Designing a minibinder for a Methanospirillum protein adenylyltransferase

How do you cover a protein surface where greasy side chains sit right beside polar and charged ones? A partner has to shield the hydrophobic groups from water without stranding the hydroxyls and charges among them. That is the problem posed by our target, a protein adenylyltransferase from Methanospirillum, at a site made of a helix and its neighbouring loops and strands.

Here is the target sequence: MNKVQVNILVDQPPLNKDLILKTIRELSPEFRTVYKVKRLGLFGSYASGSAHEHSDIDILAEFEPGADIWDLSGLKIKLESIFGVSVDVTTVSALKPEMRDSILANIAYS

And here is the starting design, a helical minibinder of 78 residues: SNEALEILEAMQNEAVERAERRLGIDASDRAVRREIKERFNDFARREFGSPSDFLAVAQDPEAFEAFLERFIEAEEAQ

Structure prediction before any mutation:
């Protein structure tokens, strides 16, 4: 009878760098198979520990050849469903050249 | 590119809103929104031979409305 309390009140642990990276690592086979993901990196406020209530999760995605917008969009939708917060998925080529060094210096991989 | 993703996301959000109004889905439910967006992507992927063909439709208001209506009609028929 109390399983509803346990299930509903089994809050996800607070989102942090380690939890996000662990989850991405555990789901890597699915991300590779379904979305052609080669590797995901975490950057931005969650990587630096400065995230707040309205912070987006910032993800740098590297895709296998042949990936397209459907893979990118599907990955974003999946990550948002998993974490319950907005996720910004980008690629190296979409980053402005002047911002790449800063982002890559702070990126964390699983 | 991020611009193309933003365009696609705007269409997905419109699809969710219209599905809520027309089909009575619970748009406050994260899993329901995800399913609608995934089905929208599958529908668009089947309808268009390439991402650029889809994006041309997304940027034409009349084609956009016609496409979105076709998606909702397909969902109604299930």
């Amino acid at each position: 009878m109390n399983k509803v309390q346990v299930n509903i009140l089994v809050d996800q642990p607070p989102l942090n760098k380690d939890l996000i990276l662990k989850t991405i690592r555990e789901l890597s086979p699915e991300f590779r198979t379904v979305y052609k993901v080669k590797r995901l990196g975490l950057f931005g406020s969650y990587a630096s520990g400065s995230a707040h209530e309205h912070s987006d999760i910032d993800i740098l995605a590297e895709f296998e050849p042949g990936a397209d917008i459907w893979d990118l969009s599907g990955l974003k939708i999946k990550l948002e469903s998993i974490f319950g917060v907005s996720v910004d998925v980008t690629t190296v080529s979409a980053l402005k050249p002047e911002m790449r060094d800063s982002i890559l210096a702070n990126i964390a991989y699983s | 590119s991020n611009e193309a993703l933003e365009i696609l996301e705007a269409m997905q959000n419109e699809a969710v809103e219209r599905a809520e109004r027309r089909l009575g889905i619970d748009a406050s439910d994260r899993a329901v929104r995800r399913e609608i967006k995934e089905r929208f992507n599958d529908f668009a992927r089947r309808e268009f031979g390439s991402p650029s063909d889809f994006l041309a439709v997304a940027q034409d208001p009349e084609a956009f409305e016609a496409f979105l209506e076709r998606f909702i009609e397909a969902e109604e028929a299930q």

Every structure and outcome here reflects how a prediction model sees the interface, and none is a laboratory measurement.

The binder starts with three helices gathered around the target helix that carries Ile69, Trp70, Ser73 and Ile77. At each step, a script mutates the best binder so far, which we call the parent sequence, and we compare the variant with it. Mutations always refer to the binder.

We begin with Asn41Val/Ser50Pro, which ranks lower than the parent sequence. Asn41, on the binder's second helix, lies against target Trp70 and hydrogen bonds to target Ser73. A valine side chain cannot form that bond, and here it only grazes the surface. The new proline, in a binder loop, hardly reaches Trp70. Some contacts appear elsewhere, and losing the asparagine is a plausible cause, though the two mutations are not separated.

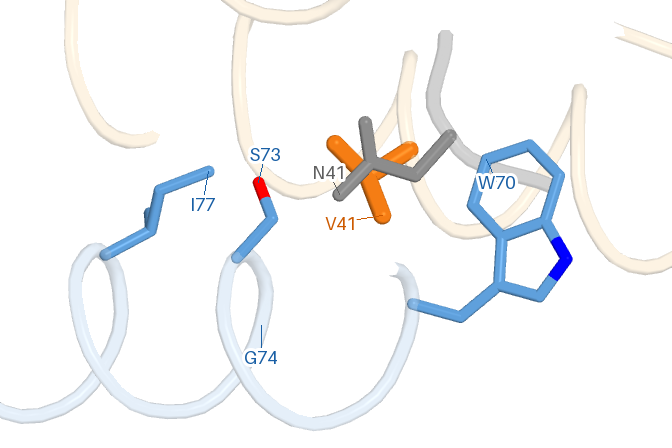
Asn41Val near target Trp70, Ser73 and Ile77, with the old side chain gray, the new one orange and target residues blue. The close-ups each come from a single predicted structure, whose polar contacts are dashed; only those that persist from model to model count as bonds in the text.

Leu5Trp, on the first helix, also ranks lower. The leucine rests on target Leu72 and Ser73. Tryptophan keeps those contacts and extends to target Lys76, but binder Glu9 stops packing against that lysine. Perhaps the bulky indole gains its ground at a neighbour's expense.

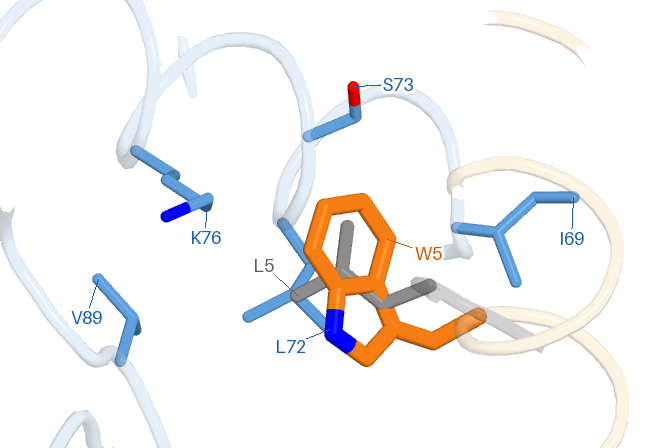
Leu5Trp beside target Leu72, Ser73 and Lys76.

With Arg30Lys, the ranking is about unchanged, so we keep the parent sequence. The arginine, on the second helix, leans on target Gly84, which the lysine only brushes. The positive charge survives, and close packing at this edge of the site seems to matter little.

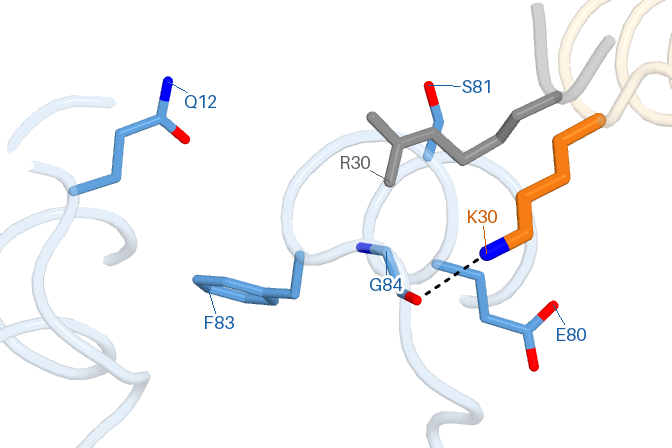
Arg30Lys near target Glu80, Ser81 and Gly84.

Next comes Leu5Phe/Asn41Val, and it ranks lower. Phenylalanine covers target Leu72 and Ser73 much as leucine does. Valine settles against target Ile77, giving up the asparagine's contact with target Trp70 and its hydrogen bond to Ser73. Both pairs containing Asn41Val have now lost ground, which casts suspicion on it without isolating it.

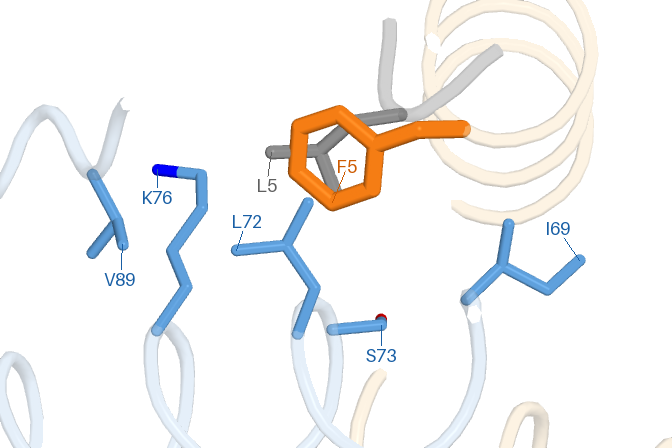
Leu5Phe beside target Ile69, Leu72 and Ser73.

Gln12Trp/Arg45Phe ranks far lower. In the parent sequence, Gln12 on the first helix hydrogen bonds to target Ser73, while Arg45 on the second lies against target Trp70, close to the like charge of target Lys36. With both replaced by aromatics, the binder can no longer be placed reliably, so we have no new contacts to interpret and cannot divide the blame.

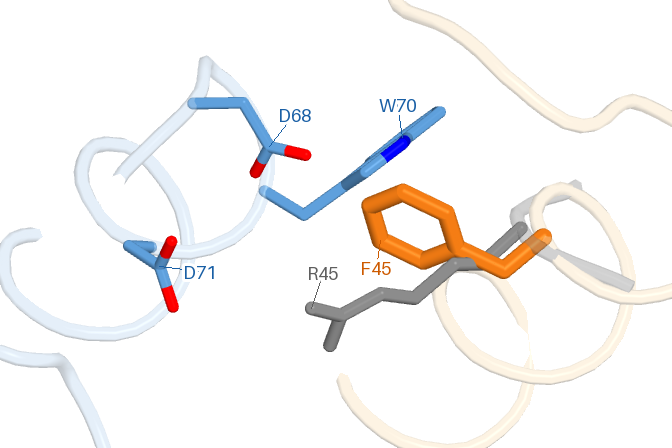
Arg45Phe, with the variant laid onto the parent's pose, near target Asp68, Trp70 and Asp71.

The pair Leu8Ala/Arg30Ala ranks far lower as well. Leu8, on the binder's first helix, nestles against target Ile69 and Trp70, and binder Arg30 reaches target Gly84. Neither alanine holds a lasting contact. Since loosening position 30 with lysine costs little, uncovering the hydrophobic patch beneath Leu8 is the likelier explanation, although alanine also removes the charge that lysine preserves.

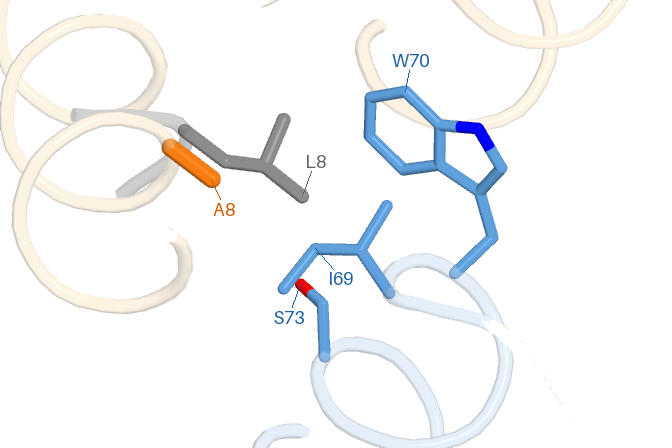
Leu8Ala facing target Ile69, Trp70 and Ser73.

Now take Gln12Ile, which comes out about level with the parent sequence and is not kept. Isoleucine loses the hydrogen bond to target Ser73 and only skims that residue and Ile77. Binder Asn41 no longer packs against target Trp70, but bonds to its backbone, and binder Arg45 gains salt bridges with target Asp68 and Asp71. These gains may offset the losses.

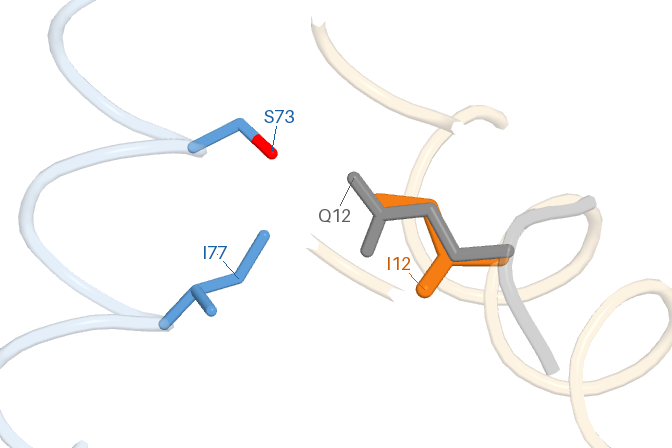
Gln12Ile near target Ser73 and Ile77.

Gln12Ile/Lys37Gln ranks lower. The isoleucine again makes only glancing contact, while position 37, on the second helix, lies against target Ile77 as either lysine or glutamine. Comparison with the previous step points to Lys37Gln as a cost in this setting. Its own contacts do not show why, though the lost positive charge might contribute.

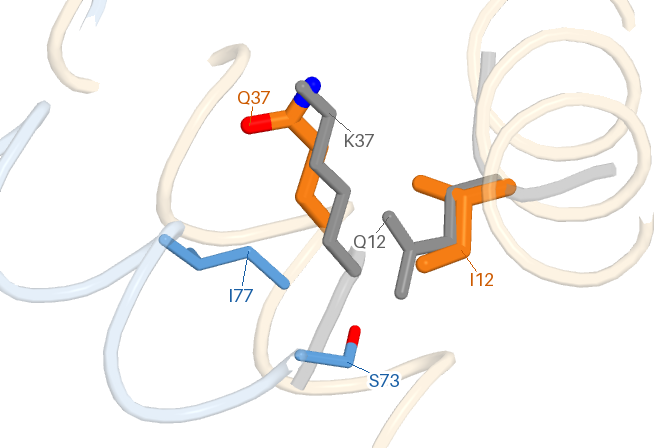
Gln12Ile and Lys37Gln around target Ser73 and Ile77.

Ala56Arg leaves the ranking about where it is. This position on the third helix has no lasting contact with the target before or after, which fits the indifference to a large, charged replacement. The starting design remains the parent sequence.

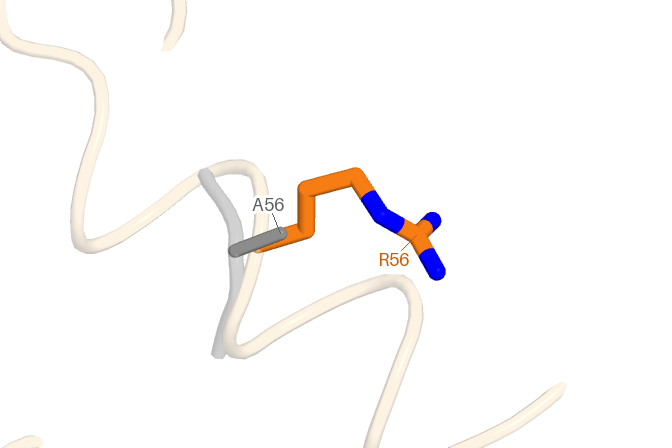
Ala56Arg, with no target residue close enough to draw.

Next comes Ala4Gly/Leu5Phe, and it ranks higher, becoming the parent sequence. Position 4, just ahead of the first helix, only grazes target Ile69 either way. Phenylalanine spans target Leu72, Ser73 and Lys76, and unlike tryptophan it does so without costing binder Glu9 its packing. On the third helix, binder Phe54 and Leu55 now close onto Ile69. A flexible glycine may help the ring settle, but neither mutation is tested alone, so the credit belongs to the pair.

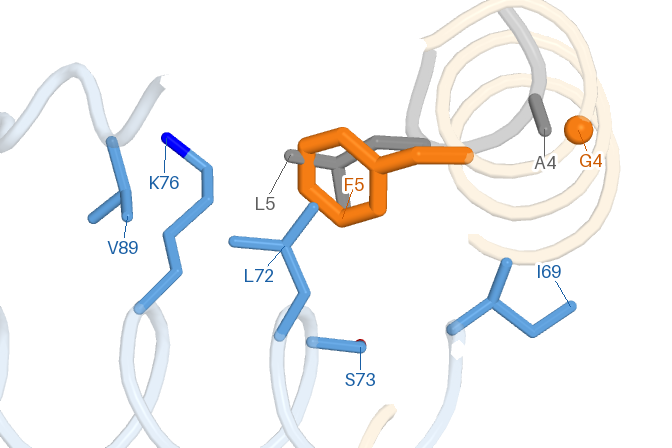
Ala4Gly and Leu5Phe beside target Ile69, Leu72, Ser73 and Lys76.

On this new background, Gln12Ile ranks lower. Once more the hydrogen bond to target Ser73 disappears, along with the packing of binder Asn41 on target Trp70. This time binder Arg45 gains no salt bridges, which may be why a mutation tolerated earlier now carries a price.

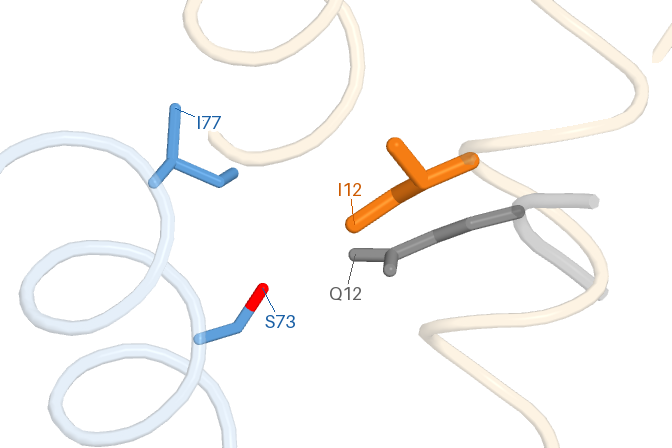
Gln12Ile facing target Ser73 and Ile77.

Phe67Leu, on the fourth helix, lowers the ranking too. Neither side chain holds a contact with the target, so the interface offers no clear explanation. The smaller leucine might support the binder's own fold less well.

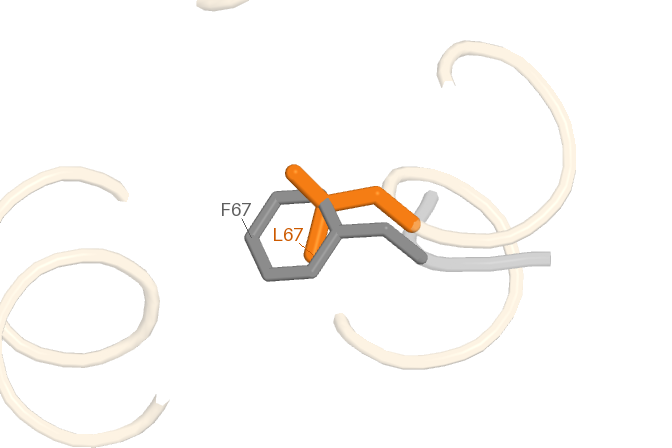
Phe67Leu, with no target residue within drawing distance.

For Arg34Tyr/Lys37Gln, the result is roughly a tie, and the parent sequence stays. Tyrosine on the second helix covers the same target residues as the arginine, namely Ile77, Glu80 and Ser81. Glutamine at 37 sits more firmly on Ile77 than the lysine now does. Position 34 may need size and reach more than charge, though opposing effects of the two mutations could cancel.

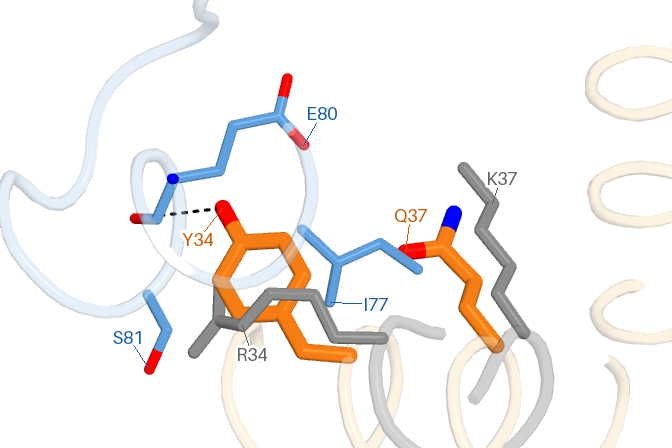
Arg34Tyr and Lys37Gln along target Ile77, Glu80 and Ser81.

Arg18Ala, on the first helix, ranks higher and is carried forward. Neither arginine nor alanine engages the target, and the only change at the interface is that binder Phe54 stops packing on target Ile69. The contacts do not explain the gain. Alanine favors helices, so an effect within the binder is possible.

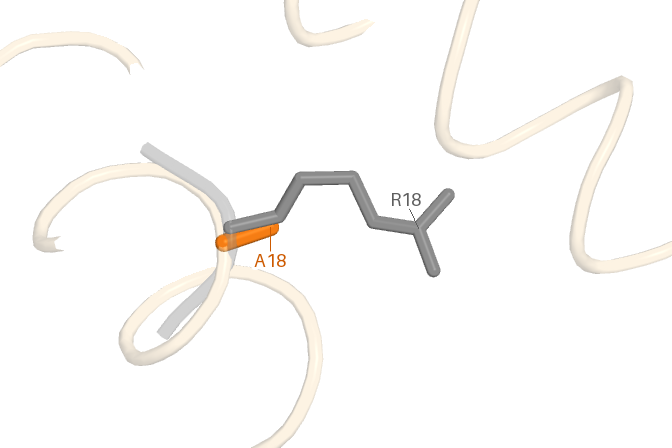
Arg18Ala, with no target residue near enough to show.

Gln12Ile returns on the updated parent sequence and ranks far lower. The local picture is familiar: isoleucine scarcely meets target Ser73 and Ile77, the hydrogen bond is gone, and binder Asn41 loses its packing on target Trp70. Binder Arg45 also comes near the like charge of target Lys36, which may add to the penalty. What this mutation costs appears to depend on the sequence around it.

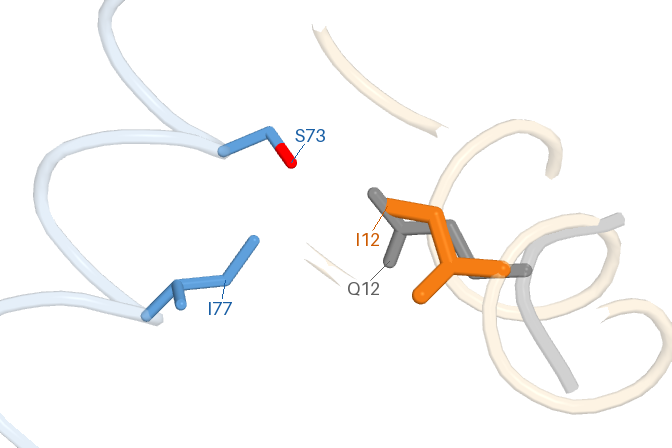
Gln12Ile next to target Ser73 and Ile77.

With Lys37Gln/Phe67Leu, the design again ranks far lower. Position 37 only brushes target Ile77 before and after, and position 67 stays off the target. Elsewhere, binder Leu55 lets go of target Ile69, while binder Phe5 picks up target Lys76. These modest shifts hardly account for so large a drop, although each mutation has appeared in a lower-ranking variant before.

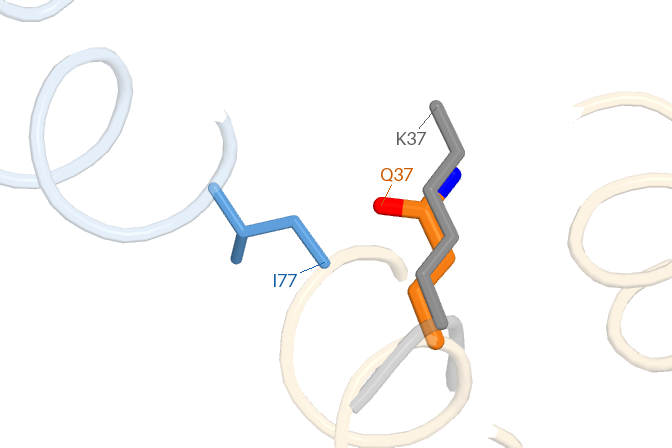
Lys37Gln near target Ile77.

Now take Asn2Met/Phe5Tyr, which ranks higher and becomes the parent sequence. In the binder's opening loop, the asparagine makes only a faint contact with target Ala94. Methionine, flexible and nonpolar, instead tucks against target Phe63, Ala67, Asp68 and Leu72, and binder Ser1 forms a backbone-to-backbone hydrogen bond with Ala67. Tyrosine keeps the ring's contacts with target Leu72 and Ser73 and adds Ile69, while the salt bridge from binder Glu9 to target Lys76 is lost. Anchoring the chain's end plausibly outweighs that loss, but we cannot assign the gain to either mutation alone.

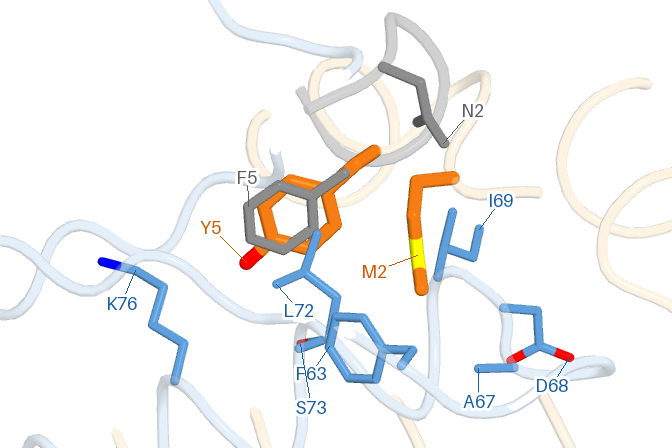
Asn2Met and Phe5Tyr among target Phe63, Ala67, Asp68, Ile69, Leu72 and Ser73.

That design is the best overall. It carries Asn2Met/Ala4Gly/Leu5Tyr/Arg18Ala relative to the start, ranks far higher than the starting design, and has a confidently predicted interface.

Here is its sequence: SMEGYEILEAMQNEAVEAAERRLGIDASDRAVRREIKERFNDFARREFGSPSDFLAVAQDPEAFEAFLERFIEAEEAQ

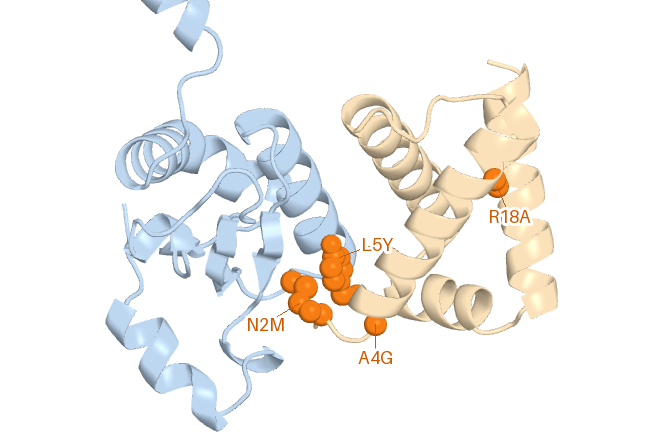
The whole final complex, with the target pale blue, the binder pale orange and the side chains that differ from the start as orange spheres.

So what does this target want from a binder? The predictions favor hydrophobic cover over target Ile69 and Trp70. Binder Leu8 touches both, with Pro51 and Leu55 on the isoleucine, and Ala44, Arg45 and Phe54 around the tryptophan. They also favor extending that cover toward target Phe63 and Leu72, with methionine at binder position 2 and a single aromatic ring at position 5, alongside glycine at 4. At target Ser73 they favor polar partners, the amides of binder Gln12 and Asn41. Farther along, a large side chain at binder position 34 covers target Ile77, Glu80 and Ser81, and either arginine or lysine serves at position 30.

The predictions argue against replacing those amides with hydrophobic groups, putting tryptophan at position 5, or trimming Leu8 and Arg30 together, and they suggest caution with Lys37Gln. They also respond to binder positions away from the interface, where they favor alanine at 18 and keeping phenylalanine at 67.